# Editing an antibody Fv against a bacterial ASCH domain protein

The starting design was an antibody Fv, with a heavy chain (HC) and a light chain (LC), modelled against a bacterial ASCH domain-containing protein. All structures and binding effects described here were computed, not measured.

Target sequence: MAIISFAKTLKEYKAGIKFCTRRDWAYRQFKMWRQFWFDGKITHDAYDKSPRNGGIKIGEFELTCKPYREYLWEMPLSDLKLEGGMCNTFPEFCELIGKKPHEIVTVIRFNPLPEVKP

Starting design: VH: QVQLQESGGGLVNLGGSMTLSCVASGFTSDDAVESWVRQTPEKTLELVAAIIADLGITYYPDTLKGRVTISRDNAKKTLYLQMSSLNFEDTALYYCARSQHRKTPMHYWGQGTTVTVSS VL: DIELTQSPPSLPVSLGDQVSISCRSSQSLLVPGIPVRLHWYLQKPGQSPKLVIYKVSNRASGVPDRFSGSGSGTDFTLKISRVAAEDLGLYFCSQSPGLLITFGSGTKLEIK

Structure prediction before any mutation:
């Protein structure tokens, strides 16, 4: 069991319209998440911010494919919607996440399972 | 089934400008890399410009920046190359090329159009 | 800037020969977690380049199995087990992380 914080896209995750996220993870963290997929550990926890900063669990998500790395400019245009639809253009998305098109990201694809029972 | 056809080559004066066109047919998606690649008289292949049109991003080699523009007219399915301040080193056979997907190499190539820069 | 240097620049052969063409990169093409994007093209006389091998070792559609590719990091090889007349021409390696496309110096495969 591992976690992802959706601080920048909290509303989109809660609305159930976020189906992927792009993270600037070190190679070791990418390999860990890839290993979760191959071990069949597909369900993980969603947080509103880091637990170290008082974040709380806001639901779960289920991986839909193996995690992978790509250059940001290899993003399909349709992923603007799957990221949550908060950007209409690729340059807007780059500004939102603070990354340049040539940077390498880890892509996590998932089904959101919002709503945590108290 | 994908076909690319370049046009617009010919004789151009030193310091002049040119526009090359590449009409594409038979492709079913816009998630590709499109490019202009030139072959010098010495047979060297050089990237001139590249574009991912649906993302709105372009790339130019540093040696060509400022005098080269790549653009795409989606309605006409036409890729353009505009060059200015032409010099003798721009004499080459110019190809347009297209990948099948933005993660894959240039798979489709046209026949090329020749540009000759003279004084 | 990544430079791709091929050797030999010219390779005279007899039909039926087994040959190897080398491509050496000035920097490693390895990016952990991303497949190496080193490709091979053949340009026959009077024709445009055609893809032969992509991502180091994968044959393009319609390419005979006498063609194989290998390598890692900085050193890559194209092998032809039995050279046929249709294999003659100019070979280029190429690398492409998206828009940053570069080509090798070229190797001419020609009859001895």

Numbering runs sequentially along each chain rather than following an antibody scheme. Binder residues carry an HC or LC label.

At the outset, HC Ile52, Asp54, Leu55 and Ile57 in CDR-H2 covered a hydrophobic patch made of target Trp73, Leu77 and Phe90. Nearby, HC Lys103 formed a salt bridge with target Glu70, and LC Arg37 formed one with target Glu74, which HC Arg102 also touched. In CDR-L1, LC Ile34 lay across the target's strand residues Arg69, Glu70, Tyr71 and Ile104. Each mutant was built from, and compared with, the best design so far, called the reference.

Mutant 1. HC Ile52Val + LC Pro97Arg was built from the starting design and was predicted to be the stronger binder. The smaller valine kept its contact with target Trp73, while the arginine only grazed target Tyr71, where the proline had rested. Elsewhere, HC Val33 reached target Trp73 as LC Leu100 left it, and HC Asp54 and Arg102 gained hydrogen bonds to the target backbone at Leu77 and Glu74, respectively. The heavy chain may have settled more snugly, though neither edit can take the credit alone. This mutant became the reference.

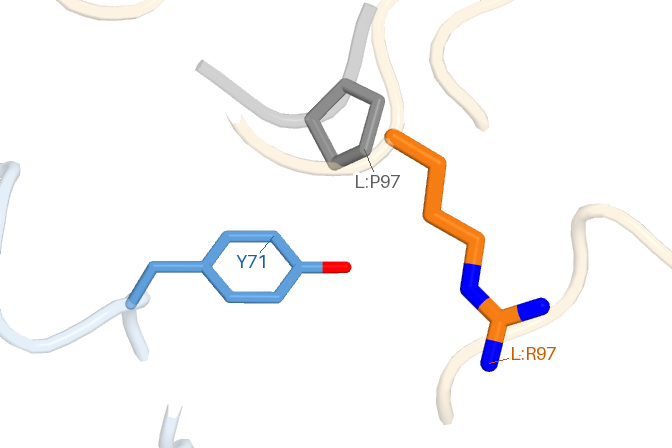
LC Pro97Arg beside target Tyr71, with the old side chain in gray, the new one in orange and the target in blue. In every panel, a dashed line is a polar contact in that particular model; a bond that most other predictions lack is treated as absent in the text.

Mutant 2. The sequence containing HC Lys103Ile was predicted to bind far more loosely. The lysine had lain against target Glu70 and Glu74, pairing its charge with the former. Isoleucine is branched and uncharged, so it probably suited this acidic spot poorly. The mutant could not be placed reliably on the target, leaving its contacts unknown. The lysine stayed.

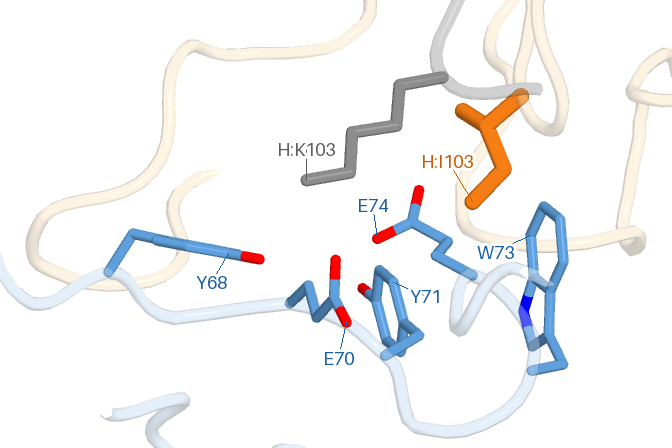
HC Lys103Ile laid onto the earlier design's pose, near target Glu70, Tyr71 and Glu74.

Mutant 3. With HC Val33Ser + LC Gly33Ser in place, predicted binding fell sharply. The HC serine gave up the valine's contact with target Trp73, and the backbone hydrogen bonds gained in mutant 1 disappeared. The LC serine leaned on target Phe30, which the glycine had only brushed. Losing a nonpolar partner for the tryptophan could have hurt, as could losing glycine's flexibility. Neither edit was kept.

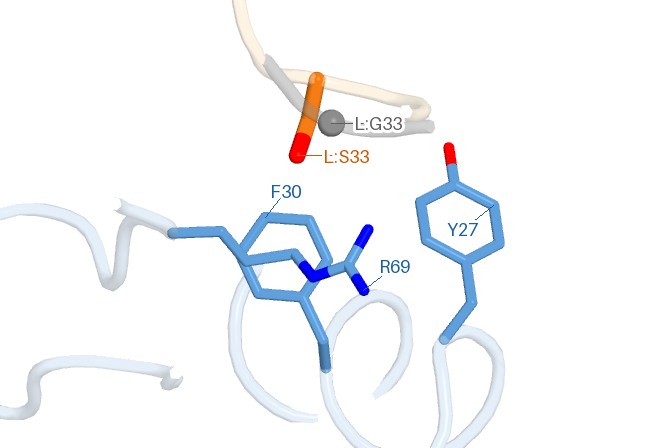
LC Gly33Ser with target Tyr27, Phe30 and Arg69.

Mutant 4. HC Leu55Arg + LC Arg97Met gave a predicted binder comparable to the reference. The leucine had nestled against target Trp73, Leu77 and Phe90. The new arginine still touched the latter two and hydrogen-bonded to the target backbone at Trp73 and Met75, suggesting that its long stem could partly stand in for leucine. The methionine, like its predecessor, hardly reached target Tyr71. HC Ile57 picked up target Pro101, but HC Asp54 lost its hydrogen bond and LC Val31 left target Ile104. Gains and losses may have cancelled, and the reference stood.

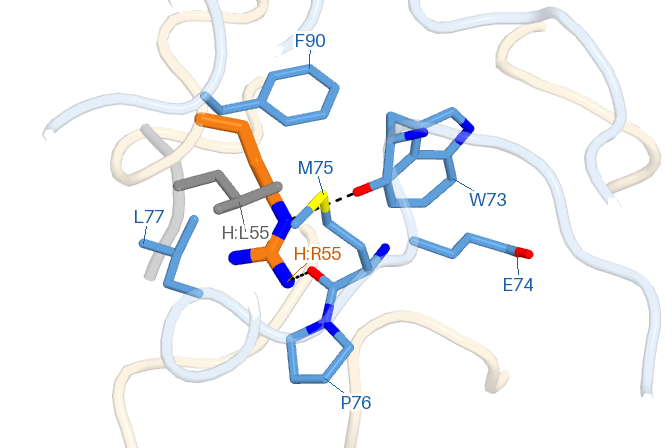
HC Leu55Arg among target Trp73, Met75, Leu77 and Phe90.

Mutant 5. The binder received HC Arg102Lys + LC Leu100Ser, and the computed outcome was an improvement. The lysine kept a positive charge against target Glu74, gave up contact with target Pro76, and hydrogen-bonded to the target backbone at Met75 instead of Glu74. HC Ile57 also reached target Pro101. Neither leucine nor serine at LC 100 held a steady contact. Lysine's slimmer tip may have fitted better, although an indirect contribution from the serine cannot be excluded. Both edits were carried forward.

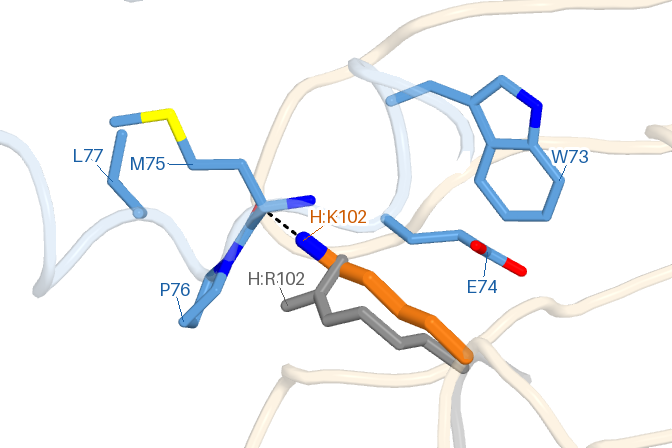
HC Arg102Lys beside target Glu74, Met75 and Pro76.

Mutant 6. HC Ile57Val, made from the new reference, was the stronger binder in the prediction. The isoleucine had touched target Phe90 and Pro101. Valine kept both and added target Trp73, despite being a carbon smaller. The trimmed side chain plausibly let the loop sit closer to the aromatic patch. This mutant became the reference.

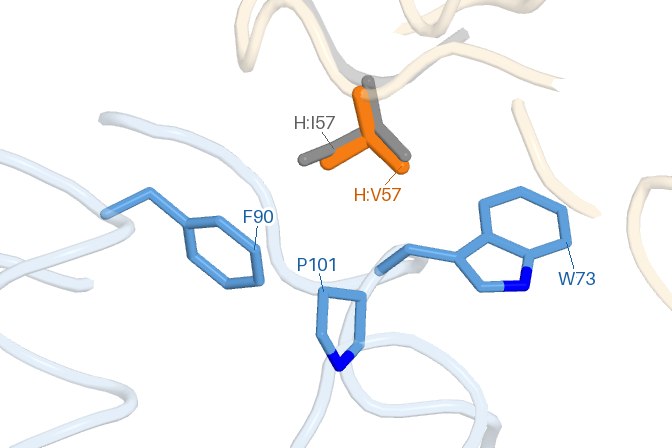
HC Ile57Val with target Trp73, Phe90 and Pro101.

Mutant 7. The sequence containing LC Gly33Gln + LC Arg97Met was modelled as binding more loosely. Glutamine settled against target Tyr27, Phe30 and Arg69, all of which the glycine had merely skimmed, and the methionine's backbone hydrogen-bonded to target Tyr71. HC Asp31 lost a contact with target Pro76. The contacts at the edited positions do not explain the decline. Both edits were dropped.

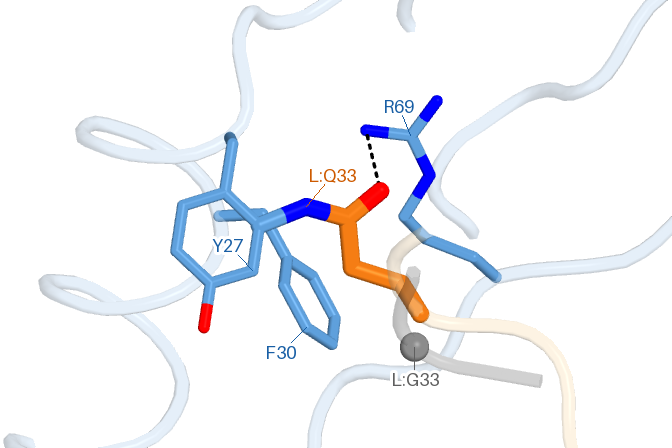
LC Gly33Gln beside target Tyr27, Phe30 and Arg69.

Mutant 8. With HC Lys102Asn + LC Gly33Trp in place, computed binding dropped steeply. The asparagine still touched target Glu74, but it carried no charge, and its hydrogen bond went to the target backbone at Glu74 rather than Met75. The tryptophan hydrogen-bonded to target Tyr27 and spread over target Phe30, Lys31 and Arg34, while HC Asp31 again left target Pro76. Either the lost charge or the added bulk could have been costly. The reference was unchanged.

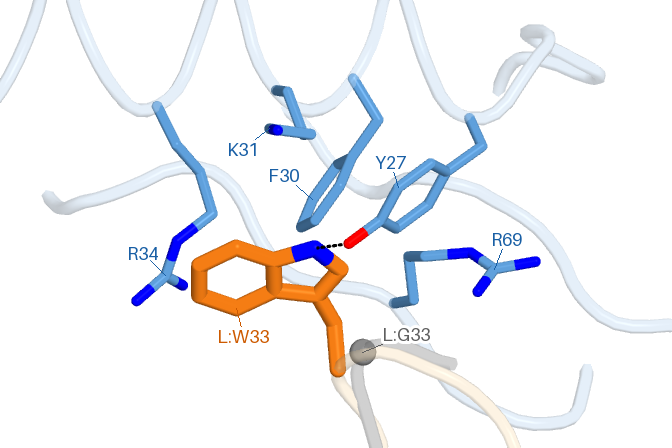
LC Gly33Trp with target Tyr27, Phe30, Lys31 and Arg34.

Mutant 9. HC Asp54Ala + LC Arg37Val gave a much weaker predicted binder than the reference. Alanine could not make the aspartate's hydrogen bond to the backbone of target Leu77, and HC Leu55 slipped off that residue too. Valine removed the salt bridge to target Glu74 and found no steady contact of its own. Each edit took away a polar anchor, so their shares of the loss are unclear. Neither was retained.

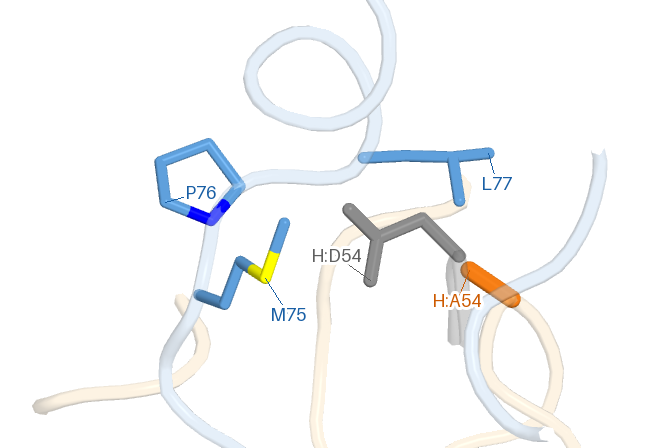
HC Asp54Ala near target Met75, Pro76 and Leu77.

Mutant 10. The edits were HC Asp54Tyr + LC Gly33Ser, and the predicted outcome was a large decline. The tyrosine lost the hydrogen bond to target Leu77 and scarcely met that residue, while the serine again rested on target Phe30. A short hydrogen-bond acceptor may suit this stretch of backbone better than a bulky ring, but the glycine replacement clouds that reading. The reference stayed.

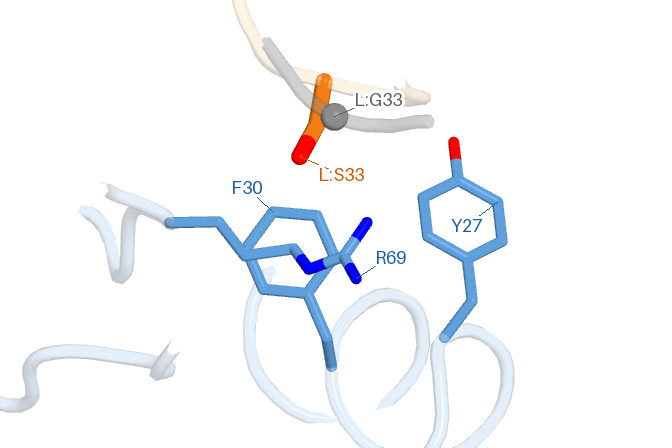
LC Gly33Ser near target Tyr27, Phe30 and Arg69.

Mutant 11. HC Asp54Tyr + HC Lys102Asp was built from the reference and was predicted to be by far the weaker binder. This time the tyrosine lay against target Leu77, still without the hydrogen bond. The new aspartate made only glancing contact with target Glu74, probably because like charges repel. HC Lys103 lost its salt bridge to target Glu70, and HC Leu55 left target Leu77. New hydrogen bonds from HC Asp31 and Lys103 to the target backbone apparently did not compensate. The pair was discarded.

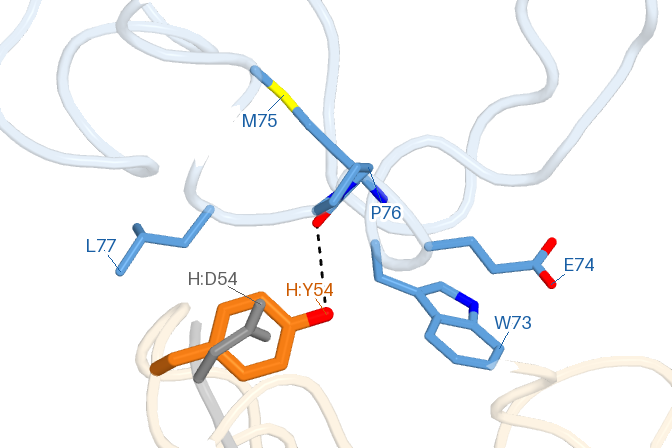
HC Asp54Tyr beside the target stretch from Trp73 to Leu77.

Mutant 12. The sequence containing HC Asp31Tyr + LC Ile34Pro was expected to bind more loosely. The tyrosine kept contact with target Pro76 and added a hydrogen bond to the backbone of target Glu74. The proline, however, lost the isoleucine's whole footprint on the target strands, and nearby LC Pro32 shifted from target Tyr27 and Arg69 to Tyr71. Disruption of CDR-L1 seems the likelier cause, though the edits were not separated. Neither went forward.

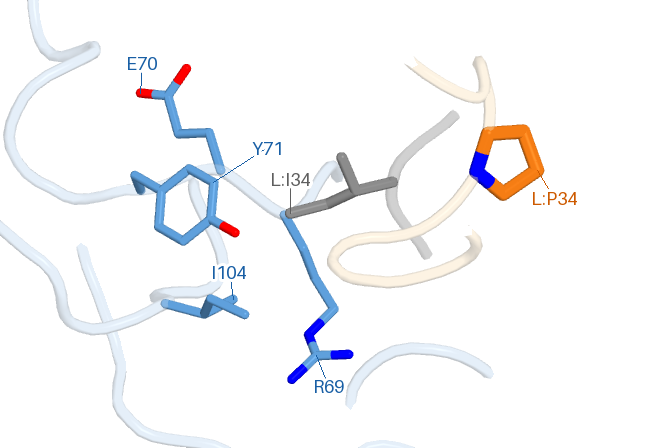
LC Ile34Pro with target Arg69, Glu70, Tyr71 and Ile104.

Mutant 13. With HC Lys102Asn alone in place, predicted binding fell a long way. As in mutant 8, the hydrogen bond moved from target Met75 to Glu74, and HC Asp31 left target Pro76. This edit was therefore enough for a large loss without the LC tryptophan, most likely because it removed a positive charge beside target Glu74. The lysine was kept.

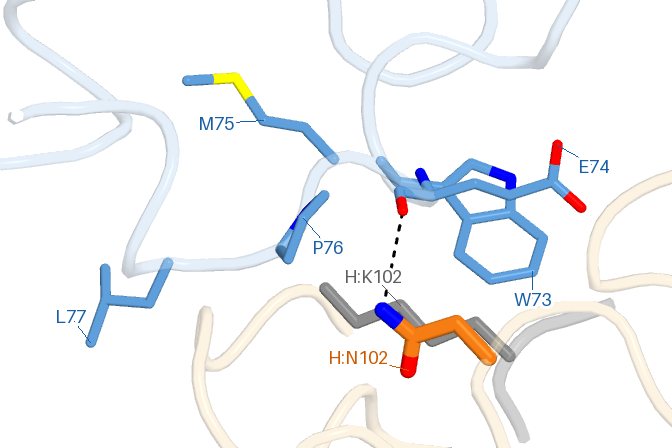
HC Lys102Asn beside target Glu74, Met75 and Pro76.

Mutant 14. LC Ile34Met gave a predicted binder on a par with the reference. Methionine covered target Arg69, Glu70, Tyr71 and Ile104 as isoleucine had, suggesting that another sizeable nonpolar side chain could do the job. HC Asp31 lost target Pro76 here too, so that contact alone probably did not explain the earlier declines. The reference remained.

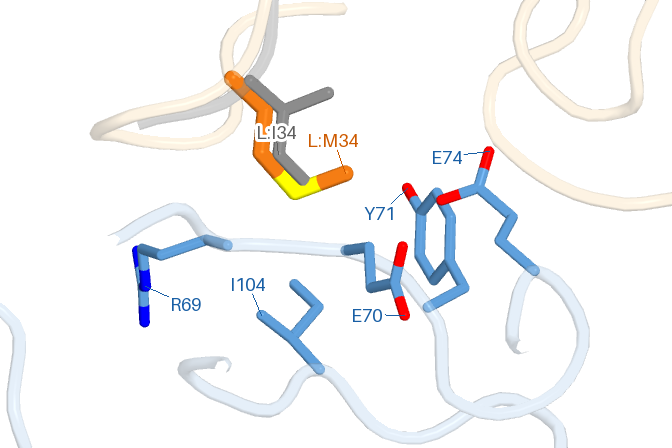
LC Ile34Met against target Arg69, Glu70, Tyr71 and Ile104.

The best design was mutant 6, carrying HC Ile52Val + HC Ile57Val + HC Arg102Lys + LC Pro97Arg + LC Leu100Ser. It was predicted to bind far better than the starting design, and its interface was modelled with confidence.

Final design: VH: QVQLQESGGGLVNLGGSMTLSCVASGFTSDDAVESWVRQTPEKTLELVAAIVADLGVTYYPDTLKGRVTISRDNAKKTLYLQMSSLNFEDTALYYCARSQHKKTPMHYWGQGTTVTVSS VL: DIELTQSPPSLPVSLGDQVSISCRSSQSLLVPGIPVRLHWYLQKPGQSPKLVIYKVSNRASGVPDRFSGSGSGTDFTLKISRVAAEDLGLYFCSQSRGLSITFGSGTKLEIK

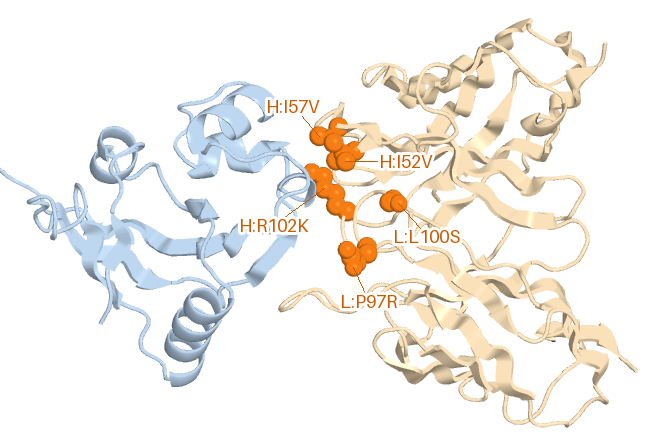
The whole final complex, with the target in pale blue, the binder in pale orange and the side chains that differ from the start as orange spheres.

Against this target, the predictions favored compact nonpolar side chains around its Trp73 and Phe90. Valines at HC 33, 52 and 57 and leucines at HC 55 and LC 99 covered that patch, with the clearest evidence for valine at HC 57. Facing target Glu70 and Glu74, they favored positive charge: lysines at HC 102 and 103 and, less certainly, arginine at LC 37. They also favored isoleucine or methionine at LC 34 over the target strands, and probably aspartate at HC 54 for the backbone of target Leu77.

The clearest thing to avoid was removing the positive charge at HC 102 or 103. Proline at LC 34 and every replacement tried for LC Gly33 also accompanied weaker predicted binding, though always alongside another edit. Overall, the predictions favored matched charges and a close fit over added bulk.